The target is a glycoside hydrolase family protein from an unclassified Variovorax.

Target sequence: MANENMSMSASGRAELRRREDVRLQYYNDLANNCTFGVGALAHHGPCTAEELVRPVTAAQVDAQLAARLHTAEAGVRRHVNRQTLTQAQFDALVSYTFNLGVRGARSVLDAANRGADADVVTHMNNNVFVRPRDAQGRRLRAIRSQGLANRRLEETAPFRPTQPNTRPAR

Starting binder sequence: MSKVKKILKLLIEEKKGELKASKSIEEAIEKLYELVYEAEEEFGEEIEDEEFAEVSGLVIEIAQ

Predicted structure:
Amino acid sequence: MANENMSMSASGRAELRRREDVRLQYYNDLANNCTFGVGALAHHGPCTAEELVRPVTAAQVDAQLAARLHTAEAGVRRHVNRQTLTQAQFDALVSYTFNLGVRGARSVLDAANRGADADVVTHMNNNVFVRPRDAQGRRLRAIRSQGLANRRLEETAPFRPTQPNTRPAR
Amino acid sequence: MSKVKKILKLLIEEKKGELKASKSIEEAIEKLYELVYEAEEEFGEEIEDEEFAEVSGLVIEIAQ
């Protein structure tokens, strides 16, 4: 099985931690879902007042990161098993899968499994919207997130053709 | 297949010309999000993540 022994690189893990905006607290994310630590979903819809003051320790965050990283890695290994990935490509798919969940990442993972790098880039670059919820948990109209677009630019790089002058300073 | 996914596939086929006429793939995806919002409101049911990934792939192929 291709990629069955791959794990996210140390540099990939550092970039993922940077992207996920680690916090030692509960908070409402861009989609107005109650979130804590390293982007962990507590529940759909906004945090309660009690949750917003609930402490989150560094140890909880570390355990949360490790568990979610293992899930994303396993998802990538499971769904991309017919194409050998470079380390950079594996790291990018894990980052994307960590962000979207395995189910949400399936179109990209399936494209990667076909070796269809252009499709990976196109599908990633167009996943730049959030679908927020109101206080009652009802889904609102989608809005574009520049932060997600910037993240997709980074995540697509290992799947884009190499070109001189296409990689400005990160 | 959920009711929302079933109707979205029919709407995507019905609006194929409009989706192809989009000035960009991003604009076509914006149109898809409006269709999803309307379908979810009509049926009182949310599309699953895997189902959305499938229909967004169809729209991308149409708009390419």
């Amino acid at each position: 099985m291709a990629n069955e022994n791959m794990s996210m690189s140390a540099s990939g893990r550092a970039e993922l931690r940077r992207r996920e905006d680690v916090r030692l607290q509960y908070y409402n994310d861009l989609a107005n879902n109650c979130t804590f630590g390293v982007g962990a979903l507590a529940h759909h819809g906004p945090c309660t007042a009690e949750e917003l003051v609930r402490p989150v320790t560094a140890a909880q965050v570390d355990a949360q990161l490790a568990a979610r990283l293992h899930t994303a890695e396993a998802g990538v290994r499971r769904h991309v098993n017919r194409q050998t990935l470079t380390q950079a490509q594996f790291d990018a798919l894990v980052s994307y899968t960590f962000n979207l969940g395995v189910r949400g990442a399936r179109s990209v993972l399936d494209a990667a499994n076909r070796g269809a790098d252009a499709d990976v880039v196109t599908h990633m670059n167009n996943n730049v919207f959030v679908r927020p919820r109101d206080a009652q948990g009802r889904r609102l109209r989608a809005i574009r997130s520049q932060g997600l677009a910037n993240r997709r630019l980074e995540e697509t790089a290992p799947f884009r053709p190499t070109q001189p002058n296409t990689r400005p300073a990160r | 297949m959920s009711k929302v996914k079933k109707i979205l596939k029919l709407l995507i086929e019905e609006k194929k010309g409009e989706l192809k006429a989009s000035k960009s793939i991003e604009e076509a995806i914006e149109k898809l999000y409006e269709l999803v919002y309307e379908a979810e409101e009509e049926f009182g049911e949310e599309i699953e993540d895997e189902e959305f990934a499938e229909v967004s792939g169809l729209v991308i192929e149409i708009a390419q």

All structures and binding effects described here are computed predictions, not measurements.

## Round 1

Glu48Asp + Glu54Ser is predicted to stabilize the complex, and this binder becomes the current lead. Loop residue 48 gives up its salt bridge to target Arg103, while Ser54 in helix 3 only grazes target Arg103 and Gly104. The binder shifts: its Glu26 loses its contacts, but its Asp49 pairs with target Arg139 and its Glu50 reaches target Gly101 and Val102. The gain may come from this repositioning.

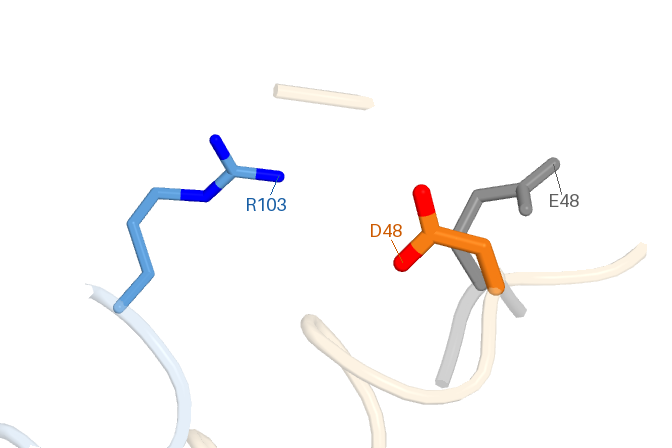
Glu48Asp near target Arg103, with the old binder laid onto the new pose, the old side chain gray, the new orange and the target blue. The close-ups each come from a single predicted structure, whose polar contacts are dashed; only those that persist from model to model count as bonds in the text.

## Round 2

Tyr33Glu + Ser54Glu scores below the current lead. The new glutamates form salt bridges with target Arg131 and Arg103, respectively, but position 33 in helix 2 no longer lies against target Phe129. Added charge pairs may not repay the lost aromatic packing, though either edit could be responsible.

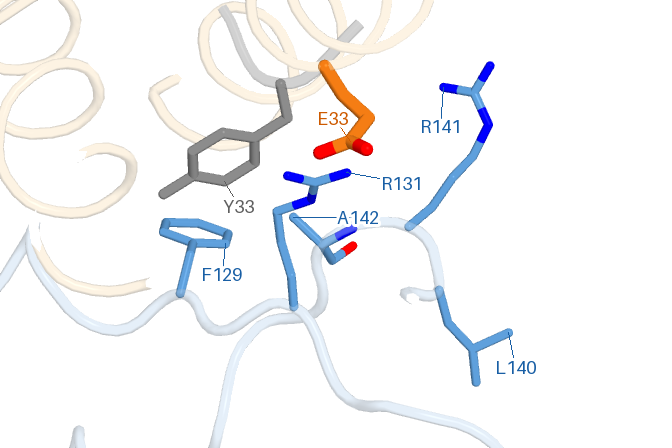
Tyr33Glu among target Phe129, Arg131, Arg141 and Ala142.

## Round 3

With Glu50Met + Gln64Asn, predicted binding is weaker. Glu50 in helix 3 hydrogen-bonds to the target backbone and pairs with target Arg103, whereas methionine only brushes Arg103 and Arg106. At the binder's C-terminus, the shorter asparagine loses hydrogen bonds to target Asp119 and His123. Either loss could matter.

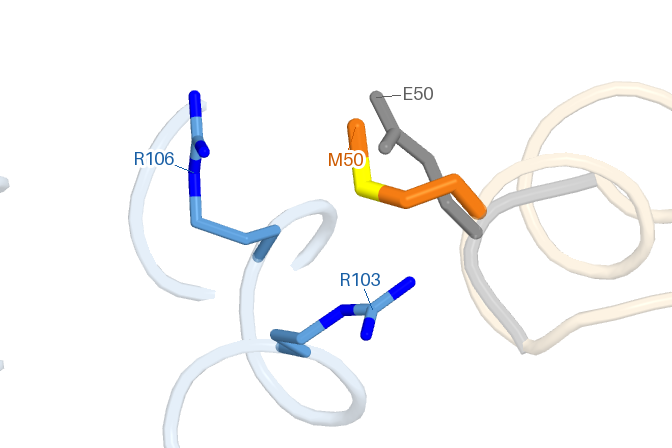
Glu50Met beside target Arg103 and Arg106, with the old binder laid onto the new pose.

## Round 4

Predicted affinity decreases sharply with Asp49Trp + Phe52Tyr. These helix 3 positions lose a salt bridge to target Arg139 and packing against target Arg131, respectively, and neither replacement finds a lasting partner. The larger side chains may keep the helix from seating.

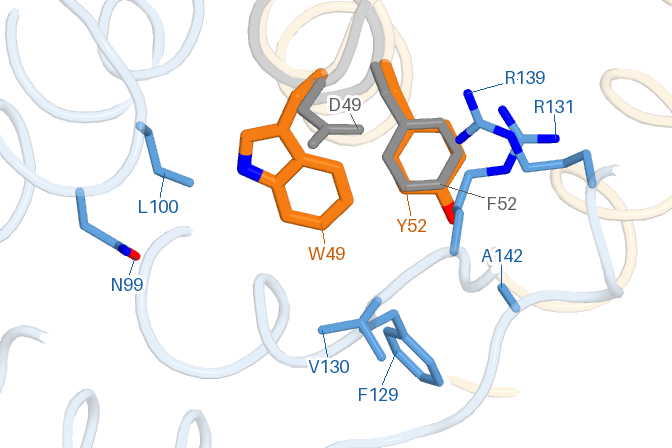
Asp49Trp + Phe52Tyr near target Leu100, Phe129, Arg131 and Arg139.

## Round 5

Glu34Asp scores above the current lead and replaces it. The shorter acid in helix 2 keeps its salt bridge to target Arg141, which binder Glu38 now joins. Binder Glu26 regains target Phe129 and Arg144, although binder Gln64 loses its hydrogen bonds. A shorter reach plausibly lets helix 2 settle more favorably.

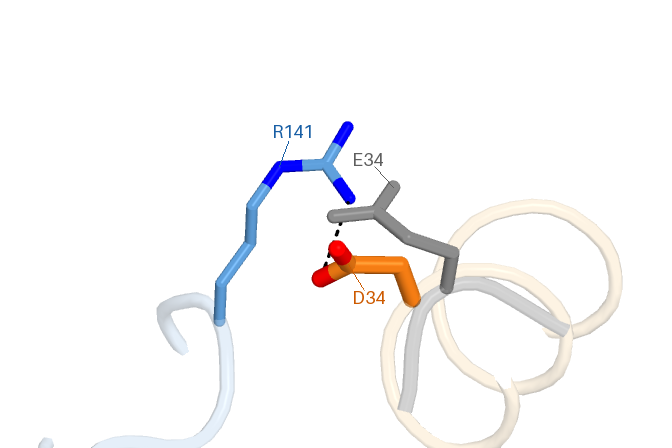
Glu34Asp beside target Arg141.

## Round 6

Ile12Val + Tyr37Phe leaves predicted binding about the same and is not kept. Position 12 in helix 1 makes no lasting target contact either way. In helix 2, Phe37 rests against target Leu140 and Arg141 as tyrosine does, suggesting that the hydroxyl is dispensable.

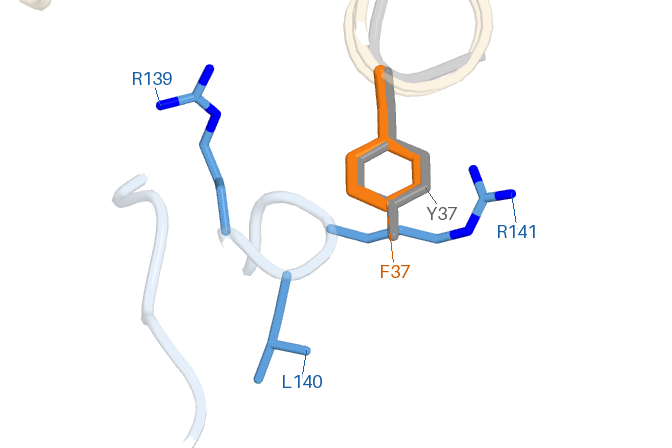
Tyr37Phe beside target Arg139, Leu140 and Arg141.

## Round 7

Ile25Arg is predicted to destabilize the complex greatly. This helix 2 side chain moves from target Asn126 to Thr122, and binder Asp48 and Glu50 lose salt bridges to target Arg103. Replacing a compact hydrophobic group with a long, charged one appears to disturb even distant contacts.

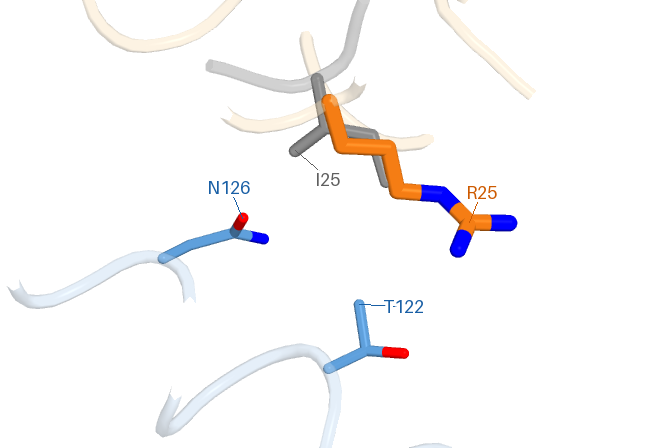
Ile25Arg with target Thr122 and Asn126.

## Round 8

Glu26Leu + Asp49Ser scores about level with the current lead, which stays. Leu26 in helix 2 gives up the salt bridge to target Arg144 but lies against that residue, Asn126 and Phe129. Position 49 trades a salt bridge, currently to target Arg131, for a hydrogen bond to the target Gly104 backbone. The exchanges may roughly cancel.

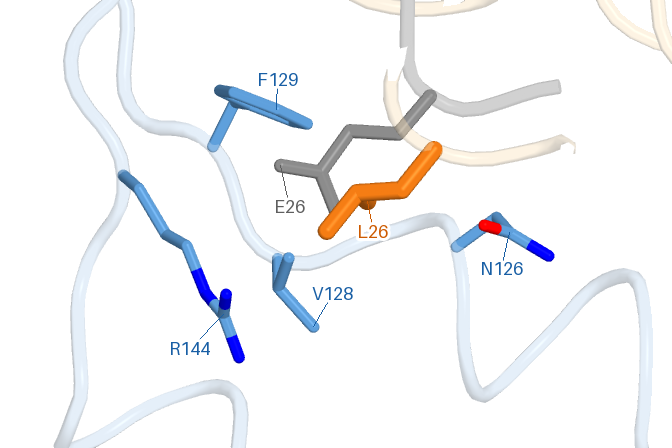
Glu26Leu among target Asn126, Val128, Phe129 and Arg144.

## Round 9

Predicted affinity decreases with Tyr33Leu + Glu38Ile, both in helix 2. Leu33 still meets target Phe129 and Ala142, but Ile38 cannot keep the salt bridge to target Arg141. Binder Glu26 and Glu30 also come away from Phe129. The missing ring, the missing charge or both could explain the decline.

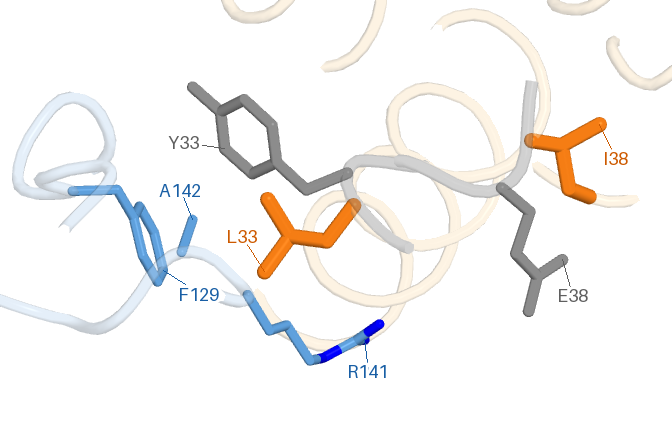
Tyr33Leu + Glu38Ile near target Phe129, Arg141 and Ala142.

## Round 10

Asp34Gln + Ser56Met scores far below the current lead. Neutral Gln34 loses the salt bridge to target Arg141. In helix 3, Met56 forfeits serine's hydrogen bond to target Asn127 and extends to Phe129, possibly displacing binder Glu26 and Glu30, which both lose that ring.

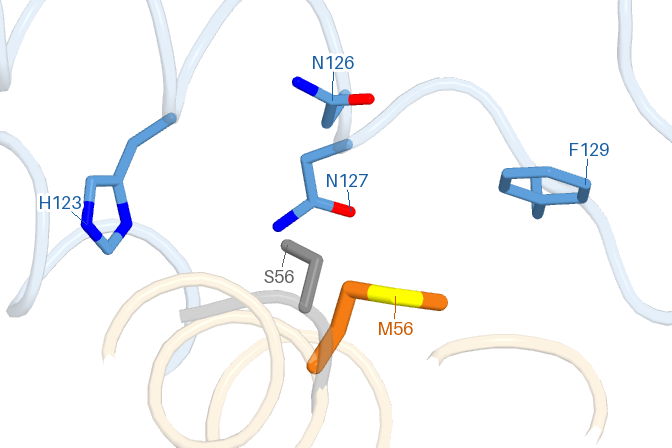
Ser56Met among target His123, Asn126, Asn127 and Phe129.

## Round 11

Predicted binding is stronger with Tyr37Phe + Glu50Leu, and both edits enter the current lead. Phe37 preserves the contacts with target Leu140 and Arg141. Leu50 exchanges glutamate's hydrogen bonds and salt bridge for packing against target Arg103 and Arg106, whose hydrocarbon stems can suit a nonpolar partner. Round 6 suggests that Phe37 adds little, making leucine the likelier contributor, though it is not tested alone.

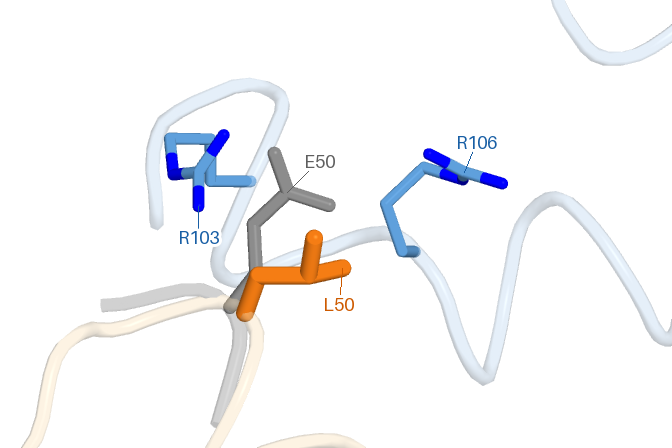
Glu50Leu beside target Arg103 and Arg106, with the old binder laid onto the new pose.

## Round 12

Ile25Leu makes predicted binding much weaker. Isoleucine sits against target Asn126, while leucine only skims it and Thr122. Since the two are isomers, branching and shape probably matter, although this small contact change hardly explains so large a drop.

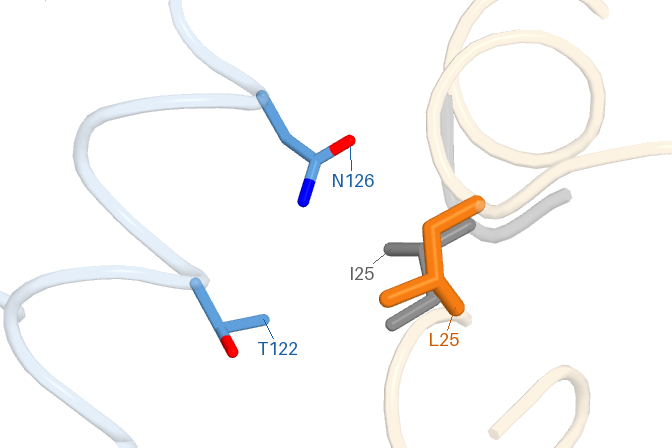
Ile25Leu with target Thr122 and Asn126.

## Round 13

Glu30Asp + Asp49Ala is predicted to destabilize the complex severely. In the current lead, Glu30 in helix 2 leans on target Phe129, and Asp49 on target Arg103. Shortening them might remove that support, but the variant cannot be placed reliably, so its contacts are unknown.

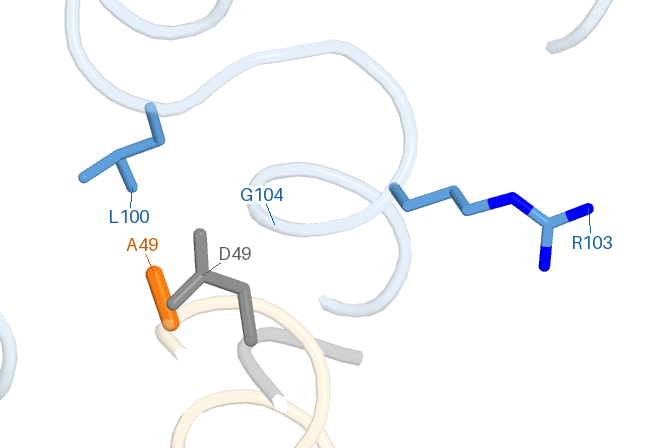
Asp49Ala with target Leu100, Arg103 and Gly104.

## Round 14

Predicted affinity is essentially unchanged by Leu32Phe + Leu50Glu, so the current lead stands. Position 32 in helix 2 has no persistent target partner in either form. Glu50 recovers polar contacts with target Arg103, and the pose shifts, bringing binder Glu40 to target Arg139 while binder Glu26 loses contacts. Leucine's advantage at position 50 thus looks uncertain or dependent on context.

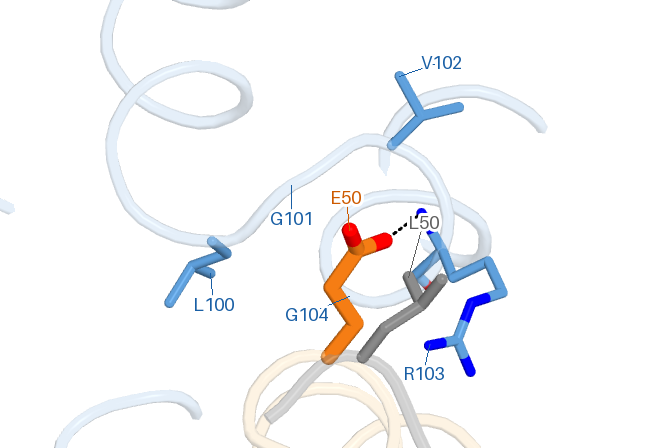
Leu50Glu near target Gly101, Val102 and Arg103, with the old binder laid onto the new pose.

## Round 15

Asp34Lys + Ile47Pro scores far below the current lead. Lysine puts a positive charge where aspartate pairs with target Arg141, and proline constrains a loop position that lightly touches target Arg131. Repulsion and loop distortion are both plausible, but no dependable pose emerges to distinguish them.

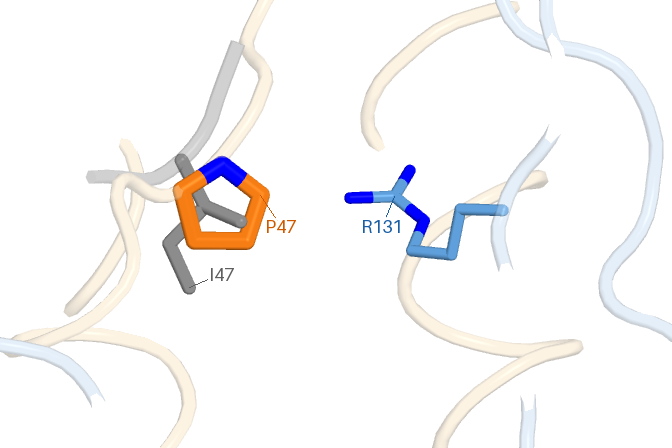
Ile47Pro near target Arg131, with the variant laid onto the earlier design's pose.

## Round 16

With Glu30Leu, predicted affinity decreases. Both side chains lie against target Phe129, so the contacts do not explain the result. Glutamate's charge may suit the arginine-rich surroundings better.

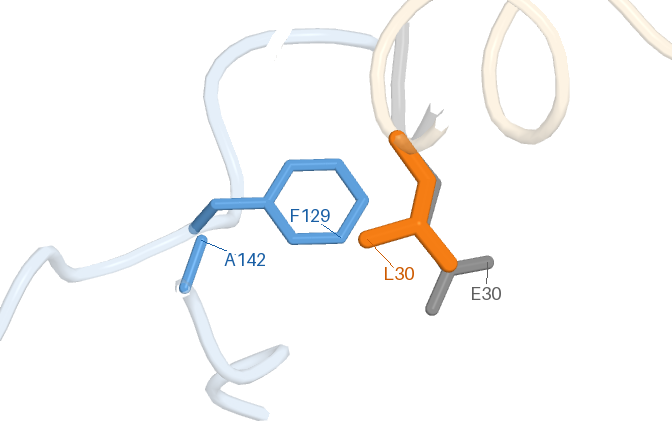
Glu30Leu beside target Phe129 and Ala142.

## Final design

The best design is the lead from round 11, which scores far above the start and has a confidently predicted interface. It carries Glu34Asp + Tyr37Phe + Glu48Asp + Glu50Leu + Glu54Ser.

Final binder sequence: MSKVKKILKLLIEEKKGELKASKSIEEAIEKLYDLVFEAEEEFGEEIDDLEFASVSGLVIEIAQ

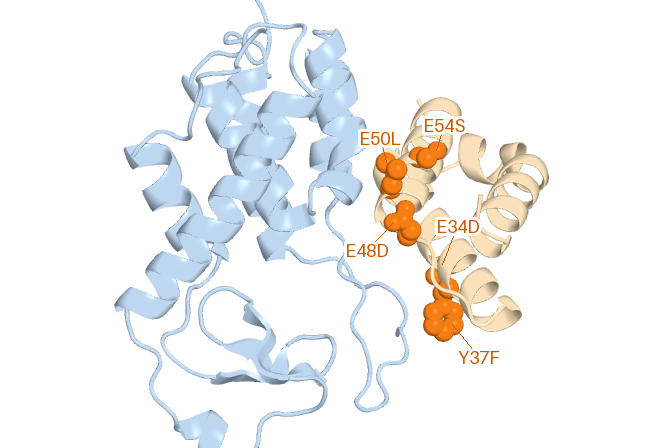
The final complex, with the target pale blue, the binder pale orange and side chains that differ from the start as orange spheres.

## What the predictions favor

The predictions favor an acidic binder with closely fitted packing along helix 2. That means isoleucine at 25 against target Asn126, binder Ile29, Glu30 and Tyr33 around target Phe129, and either aromatic ring tested at 37 against target Leu140 and Arg141.

Binder acids meet the target's arginines: Asp34, preferred over glutamate, pairs with Arg141, Glu26 with Arg144, Glu40 with Arg131, Glu46 with Arg133 and Arg139, and Asp48 with Arg103. Leucine appears acceptable at 26 and 50, where it can lie along an arginine.

The clearest things to avoid are leucine or arginine at 25 and leucine at 30. Paired edits also argue, less directly, against removing the ring at 33 or the acid at 34, and against adding bulk at 49, 52 or 56.